The binder, a nanobody, covers one continuous patch of a bacterial response regulator receiver domain. The patch runs from a charged helix, across a polar loop, to a greasy strand edge with a pocket beside it.

Target, a response regulatory domain-containing protein from Arcobacteraceae: MLDKIKSELKKLDILIVEDGKDIINIMDRTFKMVVNNIALANDGVEALEHYKNKKPDLILTDLRMPHMDGVEFVKKLREEDLNTPIIVITAYEEDLEEEDRKLVNAIFSKPINFIALINKIDELI
Starting nanobody: DVQLVESGGGLVQPGGSLRLSCAASGDISSFNGMGWYRQAPGKQRELVATIYRLGHTYYADSVKGRFTISRDNAKNTVYLQMNSLRPEDTAVYYCNARKTSWGEPLTEYWGQGTLVTVSS

Here is the predicted structure of the unmutated complex.
Amino acid sequence: MLDKIKSELKKLDILIVEDGKDIINIMDRTFKMVVNNIALANDGVEALEHYKNKKPDLILTDLRMPHMDGVEFVKKLREEDLNTPIIVITAYEEDLEEEDRKLVNAIFSKPINFIALINKIDELI
Amino acid sequence: DVQLVESGGGLVQPGGSLRLSCAASGDISSFNGMGWYRQAPGKQRELVATIYRLGHTYYADSVKGRFTISRDNAKNTVYLQMNSLRPEDTAVYYCNARKTSWGEPLTEYWGQGTLVTVSS
Repeated sequence: MLDKIKSELKKLDILIVEDGKDIINIMDRTFKMVVNNIALANDGVEALEHYKNKKPDLILTDLRMPHMDGVEFVKKLREEDLNTPIIVITAYEEDLEEEDRKLVNAIFSKPINFIALINKIDELI
Repeated sequence: DVQLVESGGGLVQPGGSLRLSCAASGDISSFNGMGWYRQAPGKQRELVATIYRLGHTYYADSVKGRFTISRDNAKNTVYLQMNSLRPEDTAVYYCNARKTSWGEPLTEYWGQGTLVTVSS
């Protein structure tokens, strides 16, 4: 199982959007051993700039972030991209209104269960 | 490595103006964002203003309408124009720059700070 997931995940370029320094560093260290490439952003403005530079295969985003939050980020992204998988990872699932939940592919609660997250990523790719 | 050097701080009366400058030793067009933070005695460092690579700006609510962030890429300098200064703006102001790109870690750079004192 791990060998099969390892093969598919190593092809992914992922964008991680999270304003918490400790959490984003843990995610970076965890995923950089597993995926092809990573871009890190601390808010939705940085995330959109990375997206415009290179379209990711998958986006992992928090909701509560400074300046442009995750809800606004997802809405702006979906104005031009309906297909890139988006996984929300948040302590505040209630910030995502029912109508906006249709814009994302999965929602995970913090604290992060990385095994469950990796399994979900494999399902979506 | 990138060095950030702030200047323009000083003593000013309430209602006055100051312009802070942050000179970078490297090409600032390569940073994803640059900005200003401030720290008053006994308080946590707080964000004041940010300018992103593509020109988008954000301001703390406490400074909106009074402060303006801008940059001059040719001079590798970011500015903070501070108008209508109040005693609660008294703090050490730090320049910050953020660099992140595909395949690289997120890196932050900080200046040494410049003191702004607003007092009658």

Residues are numbered straight along each chain, not by an antibody scheme. Every verdict on binding here is a prediction, drawn from a modelled and scored interface; the structures are computed too, and nothing is measured.

On the target, the helix offers Val45, Glu46, Glu49 and His50, the loop before it Asn42 and Asp43, and the strands Asn37 to Ala41. His67 sits in another loop. The binder's CDR2 lies over the helix and His67. Its CDR3 runs along the strand edge, with binder Trp102 in the pocket formed by target Asp13, Ile14, Asn37, Ile38, Ala39, Lys54 and Pro56. The starting design is the first incumbent, and each mutant is compared with the incumbent of its moment.

**Mutant 1: all three loops**

Q: Is the Asn32→His/Leu54→Phe/Tyr58→Phe/Arg98→Ile mutant worse at binding the target than the incumbent?

A: Yes, it is predicted to be far worse, and the incumbent stays. In the incumbent, Asn32 (CDR1) only grazes the helix. Leu54 (CDR2) packs on target Glu49 and hydrogen-bonds to it through its own backbone. Tyr58 (CDR2) packs on Val45 and His67, and its side chain bonds to His67's backbone. Arg98 (CDR3) pairs with Glu46 and bonds to Asn42. In the mutant, the model no longer places the binder reliably. Losing Arg98's positive charge opposite Glu46 probably hurts, but four mutations together cannot be separated.

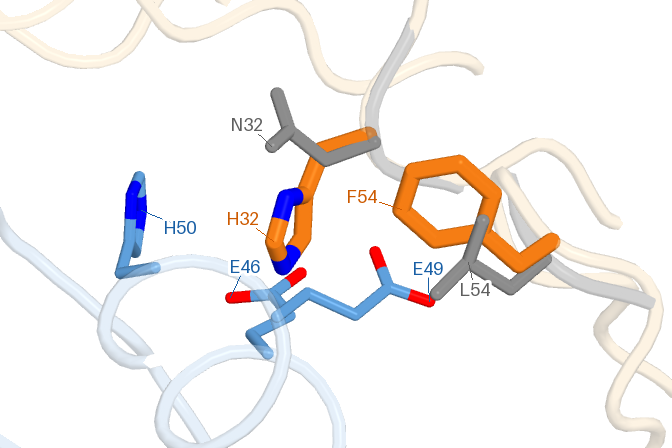
Asn32→His and Leu54→Phe laid onto the earlier pose near target Glu46, Glu49 and His50, with the old side chains gray, the new ones orange and the target's residues blue. Each close-up shows one of several predicted models, with close polar atoms joined by dashes; some don't hold up in repeat predictions, and the text doesn't count them.

**Mutant 2: CDR2 and CDR3**

Q: Suppose Tyr52→Ile/Leu54→Ala/Ser101→Gly/Leu106→Ile were present. Would this become a poorer binder of the target?

A: Yes, a much poorer one, by prediction; the incumbent stays. Tyr52 (CDR2) hydrogen-bonds to target Asp43 and His67 and packs on Asp43, Val45 and Glu46. Leu54 holds Glu49, Ser101 (CDR3) lightly touches Ile38 and His50, and Leu106 (CDR3) packs on Leu40. None of these contacts can be read with confidence in the mutant. Isoleucine cannot replace tyrosine's hydrogen bonds, a likely part of the loss, though the mutations are not isolated.

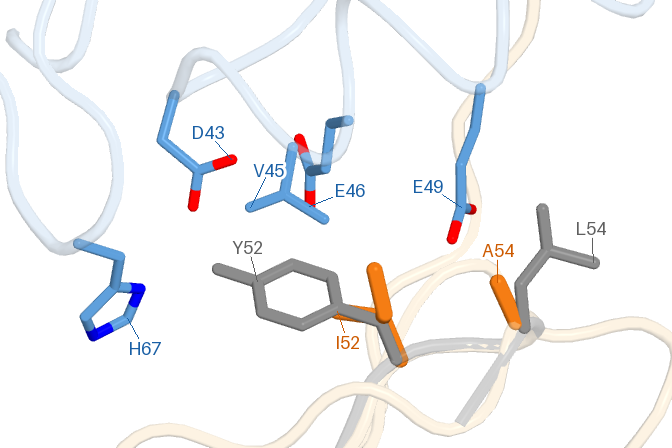
Tyr52→Ile and Leu54→Ala laid onto the earlier pose, with target Asp43, Val45, Glu46, Glu49 and His67.

**Mutant 3: CDR1 and the CDR3 stem**

Q: I'm tempted to drop Asn32→Leu/Gly103→Ser/Leu106→Arg/Glu108→Gly from the panel. Would that mean missing a better binder?

A: No, drop it; predicted binding declines sharply, and the incumbent stays. Gly103 (CDR3) bonds through its backbone to target Asn37 and to the backbone of Ile38. Leu106 packs on Leu40, Glu108 (CDR3) forms a salt bridge with Lys21, and Asn32 grazes the helix. The mutant has no dependable placement. Arginine puts a charge where Leu106 met greasy Leu40, which may contribute, but the set cannot be untangled.

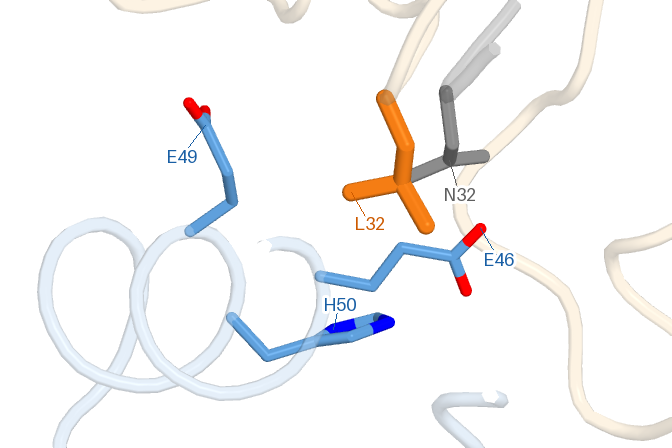
Asn32→Leu near target Glu46, Glu49 and His50.

**Mutant 4: the pocket and its surroundings**

Q: Is the Arg53→Lys/Tyr58→Ser/Ser101→Thr/Trp102→Tyr mutant worse at binding the target than the incumbent?

A: Yes, far worse by prediction, so the incumbent stays. Trp102 (CDR3) fills the target pocket, Tyr58 packs on Val45 and His67, and Arg53 (CDR2) and Ser101 make only light contacts. The model loses its grip on the whole arrangement. Tyrosine is smaller than tryptophan and would probably fill the pocket less well, yet the fall belongs to the four mutations jointly.

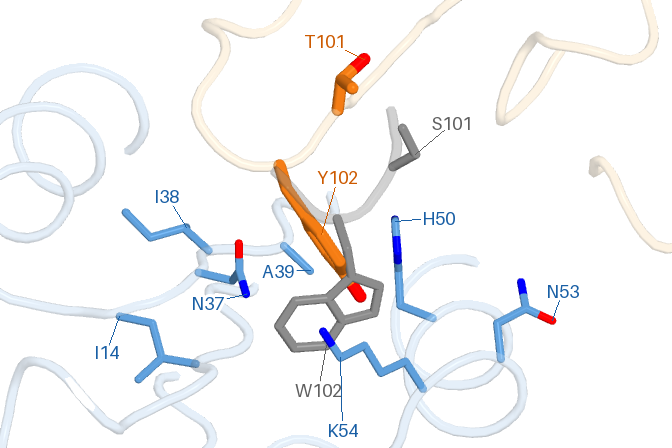
Trp102→Tyr and Ser101→Thr beside target Ile14, Asn37, Ile38, Ala39, His50, Asn53 and Lys54.

**Mutant 5: position 106**

Q: Suppose Leu106→His were present. Would this become a poorer binder of the target?

A: Yes, a poorer one is expected, and the incumbent stays. Leu106 packs on target Leu40, whereas His106 only brushes Leu40 and Asn42. Nearby, Arg98 stops packing on Asn42 and Thr100 (CDR3) stops packing on His50. The likely reason is polarity: histidine suits a greasy leucine less well than another leucine does.

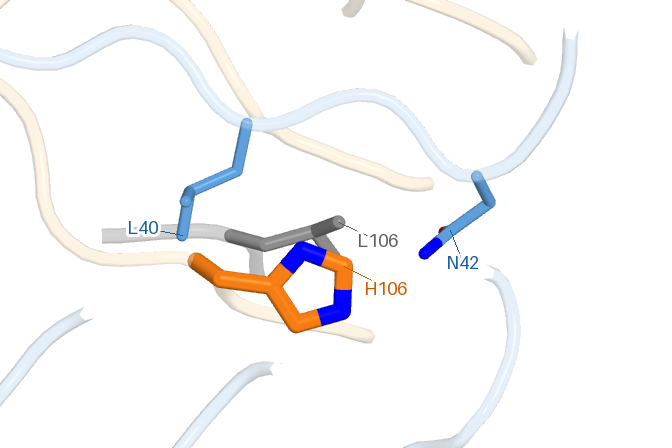
Leu106→His near target Leu40 and Asn42.

**Mutant 6: position 52**

Q: I'm tempted to drop Tyr52→Glu from the panel. Would that mean missing a better binder?

A: No, drop it; predicted binding falls a long way, and the incumbent stays. Tyr52 bonds to target Asp43 and His67 and packs across Asp43, Val45 and Glu46. With glutamate, the modelled placement becomes unreliable. This single mutation is enough to cause that, probably because it sets a negative charge beside acidic Asp43 and Glu46.

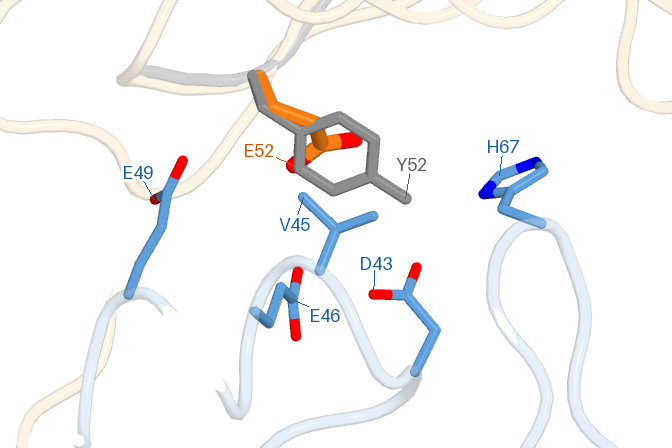
Tyr52→Glu laid onto the earlier pose, with target Asp43, Val45, Glu46, Glu49 and His67.

**Mutant 7: position 103**

Q: Is the Gly103→Tyr mutant worse at binding the target than the incumbent?

A: Yes, it is predicted to be far worse; the incumbent stays. Gly103 has no side chain and works through its backbone, bonding to target Asn37 and to Ile38's backbone. The model cannot settle the tyrosine mutant on the target. A bulky side chain probably crowds this close approach to the strand.

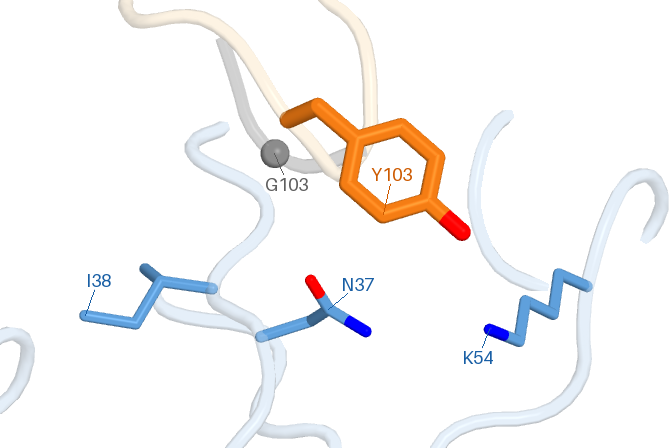
Gly103→Tyr near target Asn37, Ile38 and Lys54.

**Mutant 8: position 108, a shorter acid**

Q: Suppose Glu108→Asp were present. Would this become a poorer binder of the target?

A: No, about as good as before, by prediction. It is not carried forward, so the incumbent stays. Glu108 forms a salt bridge with target Lys21, and Asp108 forms it too. The shared negative charge plausibly explains the match.

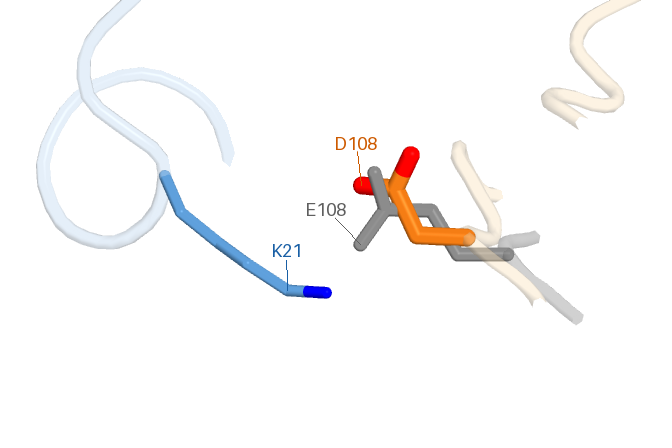
Glu108→Asp facing target Lys21.

**Mutant 9: position 108, an aromatic**

Q: I'm tempted to drop Glu108→Phe from the panel. Would that mean missing a better binder?

A: No, drop it; binding is predicted to decline, and the incumbent stays. The salt bridge to target Lys21 disappears, and Phe108 merely skims Asn42. Arg98 also loses its hydrogen bond to Asn42 and its packing there. Phenylalanine carries no charge to pair with lysine, which probably accounts for part of the drop.

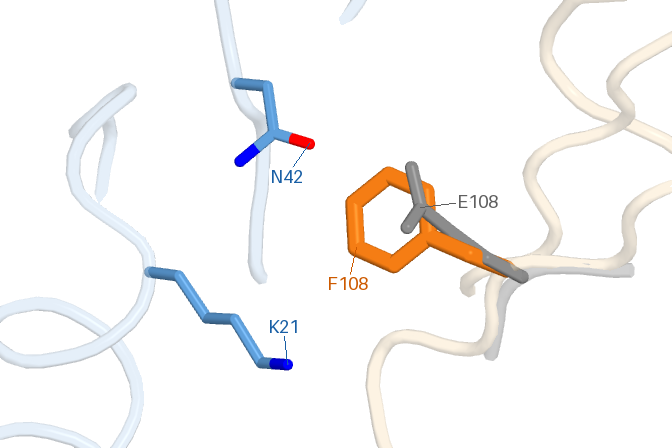
Glu108→Phe near target Lys21 and Asn42.

**Mutant 10: CDR2 with position 101**

Q: Is the Leu54→His/His56→Ile/Tyr58→Ile/Ser101→Tyr mutant worse at binding the target than the incumbent?

A: Yes, far worse by prediction; the incumbent stays. Leu54 holds target Glu49, His56 (CDR2) packs on Val45, Tyr58 packs on Val45 and His67, and Ser101 has only faint contact. The mutant yields no trustworthy arrangement. Isoleucine at 58 cannot make tyrosine's side-chain bond to His67's backbone, a possible factor among four unseparated mutations.

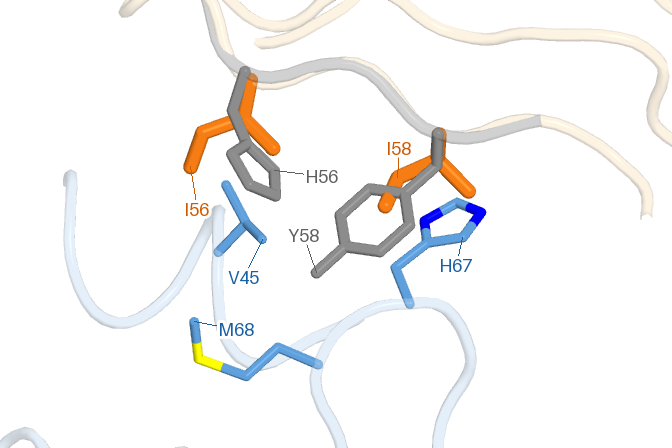
Tyr58→Ile and His56→Ile laid onto the earlier pose, with target Val45, His67 and Met68.

**Mutant 11: position 106 again**

Q: Suppose Leu106→Ile were present. Would this become a poorer binder of the target?

A: No, a better one is predicted, and this mutant becomes the incumbent. Leu106 packs on target Leu40, and so does Ile106. Both side chains are greasy and equal in size, so the contacts show why the swap is tolerated but not why it helps. The same mutation was in mutant 2, where it is now an unlikely culprit.

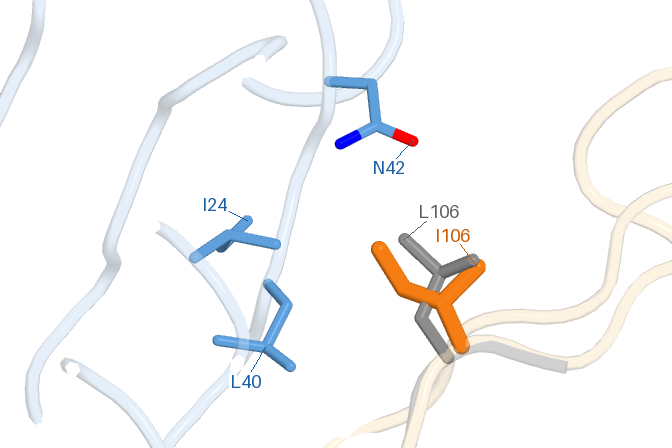
Leu106→Ile near target Ile24, Leu40 and Asn42.

**Mutant 12: position 100**

Q: I'm tempted to drop Thr100→Ser from the panel. Would that mean missing a better binder?

A: Yes, keep it; it is predicted to bind better and becomes the incumbent. In the previous incumbent, Thr100's side chain bonds to target Leu40's backbone and to His50, and also packs on His50. Ser100 keeps both hydrogen bonds but gives up the packing. Serine retains the hydroxyl, which fits the bonds surviving; the contacts do not explain the gain itself.

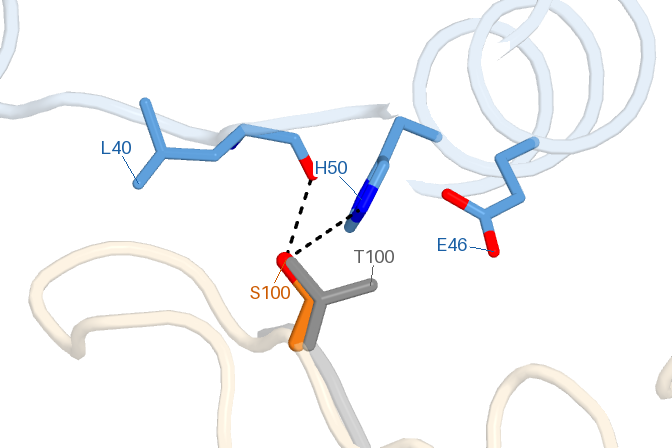
Thr100→Ser near target Leu40, Glu46 and His50.

**Mutant 13: CDR1, CDR2 and CDR3**

Q: Is the Asn32→Tyr/Tyr52→Asp/Ser100→Pro/Ile106→Val mutant worse at binding the target than the incumbent?

A: Yes, it is predicted to be far worse, so the incumbent stays. The incumbent has Tyr52 on target Asp43, Val45, Glu46 and His67, Ser100 bonded to Leu40's backbone and His50, Ile106 on Leu40, and Asn32 at the margin. The mutant keeps no readable interface. Aspartate at 52 brings negative charge towards Asp43 and Glu46, a plausible contributor, but this mutant alone cannot assign blame.

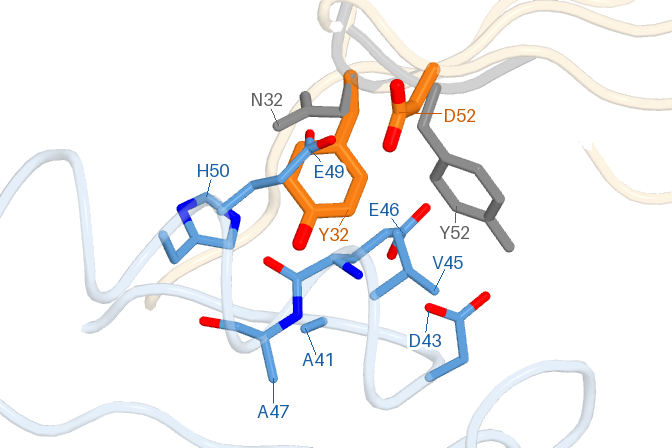
Tyr52→Asp and Asn32→Tyr laid onto the earlier pose, with target Ala41, Asp43, Val45, Glu46, Ala47, Glu49 and His50.

**Mutant 14: position 100 alone**

Q: Suppose Ser100→Pro were present. Would this become a poorer binder of the target?

A: Yes, a far poorer one, by prediction; the incumbent stays. Ser100's side chain bonds to target Leu40's backbone and to His50. Proline has no hydroxyl to make either bond, the probable reason the modelled placement falls apart. This mutation also appeared in mutant 13, and here it proves sufficient for a large predicted loss by itself.

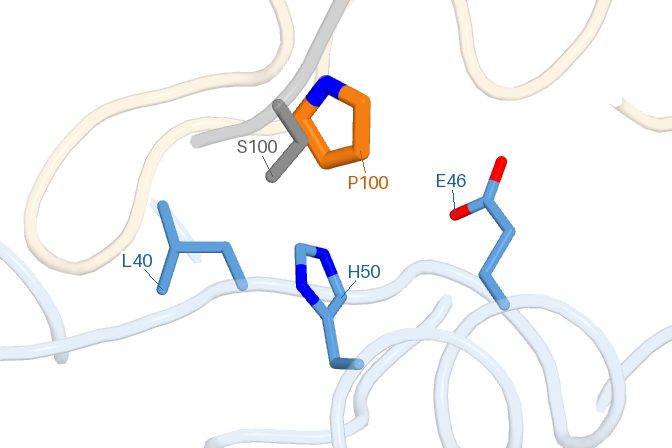
Ser100→Pro laid onto the earlier pose, with target Leu40, Glu46 and His50.

**Mutant 15: four small or polar side chains**

Q: I'm tempted to drop Gly33→Ser/His56→Thr/Glu104→Ser/Glu108→Asp from the panel. Would that mean missing a better binder?

A: Yes, keep it; better binding is predicted, and all four mutations enter the new incumbent. Ser33 (CDR1) now grazes target Glu46, where Gly33 had no steady contact. Thr56 packs on Val45 as His56 did, and Ser104 (CDR3) touches Leu40 as lightly as Glu104 did. Position 108 has no steady contact before or after. Elsewhere, Thr50 (CDR2) now packs on His67 and Tyr58 on Val45. Those added contacts may help, but which mutation matters is unknown.

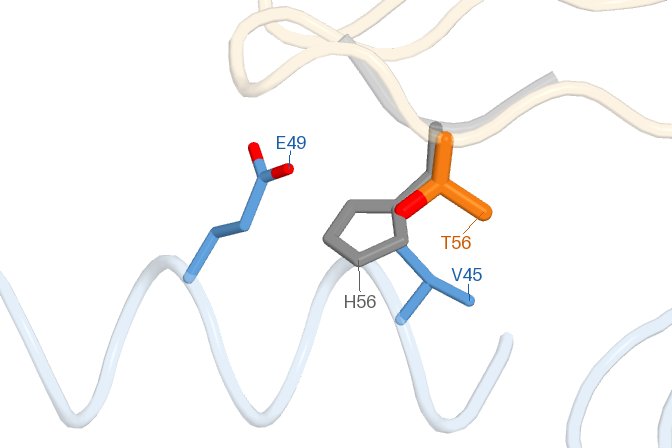
His56→Thr near target Val45 and Glu49.

**Mutant 16: position 54, a branched side chain**

Q: Is the Leu54→Ile mutant worse at binding the target than the incumbent?

A: No, it is predicted to be equivalent, and the incumbent stays. Leu54's packing on target Glu49 and its backbone bond there both vanish, and Ile54 just grazes Val45. In exchange, Asn32 bonds to Glu49, Arg53 forms a salt bridge with it, and Tyr52 packs on His67 while leaving Glu46. These gains plausibly offset the losses.

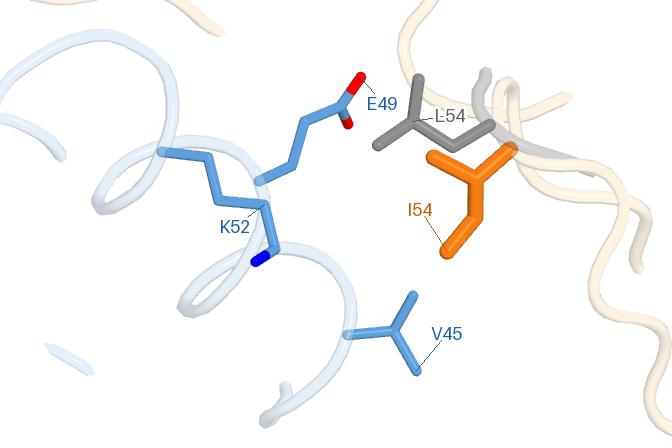
Leu54→Ile near target Val45, Glu49 and Lys52.

**Mutant 17: position 52 with the CDR3 strand edge**

Q: Suppose Tyr52→Phe/Ser101→Leu/Ser104→Met/Ile106→Arg were present. Would this become a poorer binder of the target?

A: Yes, a far poorer one is predicted; the incumbent stays. Tyr52 bonds to target Asp43 and His67, Ile106 packs on Leu40 and Ala41, and Ser101 and Ser104 sit lightly at the edge. The mutant has no settled position. Arginine's charge is a poor match for Leu40 and Ala41, a likely but unisolated cause.

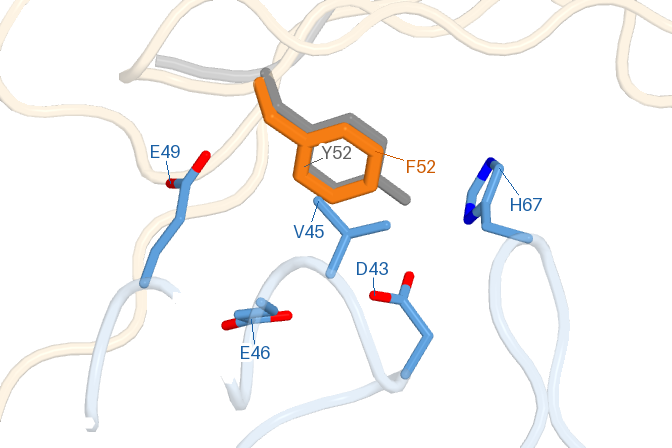
Tyr52→Phe near target Asp43, Val45, Glu46, Glu49 and His67.

**Mutant 18: position 54, a charged side chain**

Q: I'm tempted to drop Leu54→Arg from the panel. Would that mean missing a better binder?

A: No, drop it; predicted binding declines steeply, and the incumbent stays. Arg54 packs on target Glu49 and forms a salt bridge with it, and Trp102 gains a bond to His50's backbone. Against that, Arg54 sits close to Lys52, Tyr52 stops packing on Glu46, and Arg98 stops packing on Asn42. Repulsion between like charges may outweigh the new salt bridge.

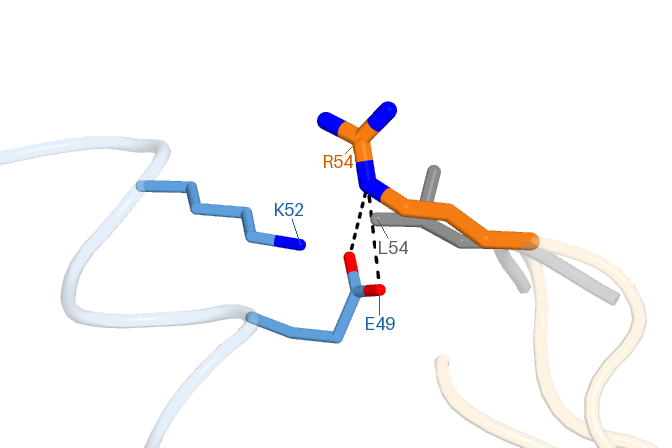
Leu54→Arg between target Glu49 and Lys52.

**What this target wants from a binder**

The best design overall is the incumbent from mutant 15. It carries Gly33→Ser, His56→Thr, Thr100→Ser, Glu104→Ser, Leu106→Ile and Glu108→Asp, and is predicted to bind far better than the start, with moderate confidence in its modelled interface.

Final nanobody: DVQLVESGGGLVQPGGSLRLSCAASGDISSFNSMGWYRQAPGKQRELVATIYRLGTTYYADSVKGRFTISRDNAKNTVYLQMNSLRPEDTAVYYCNARKSSWGSPITDYWGQGTLVTVSS

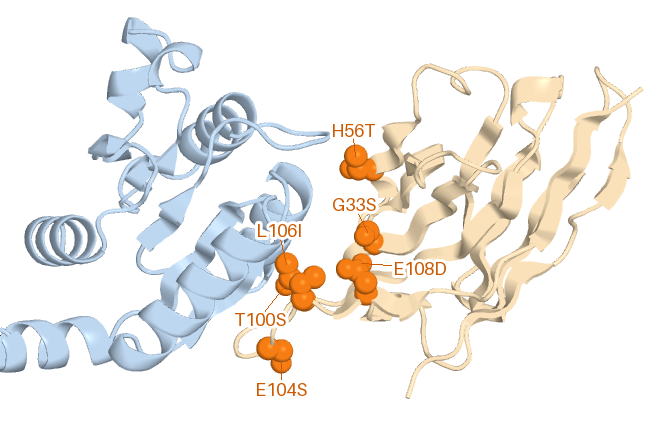
The whole final complex, with the target pale blue, the binder pale orange and the side chains that differ from the start shown as orange spheres.

Along the strand edge, the predictions favor a small hydroxyl side chain at 100, with serine ahead of threonine and proline avoided. They favor glycine at 103, where tyrosine alone is ruinous, and a greasy side chain at 106, with isoleucine ahead of leucine and histidine worse. Arginine at 106 appears only in failing groups, so its own effect is unproven.

Over the helix, they favor tyrosine at 52, beside target Asp43 and His67, and warn against an added negative charge there. At 54, leucine and isoleucine serve equally, while arginine fails despite reaching Glu49. Threonine at 56 keeps the contact with Val45.

Trp102 in the pocket, Tyr58 against Val45 and His67, and Arg98 facing Glu46 look central from their contacts. Their replacements were only tried in groups, so keeping them is a sensible default, not an isolated result. At 108 an acid is preferable to phenylalanine, but the salt bridge to Lys21 seems dispensable, since the best design does without it.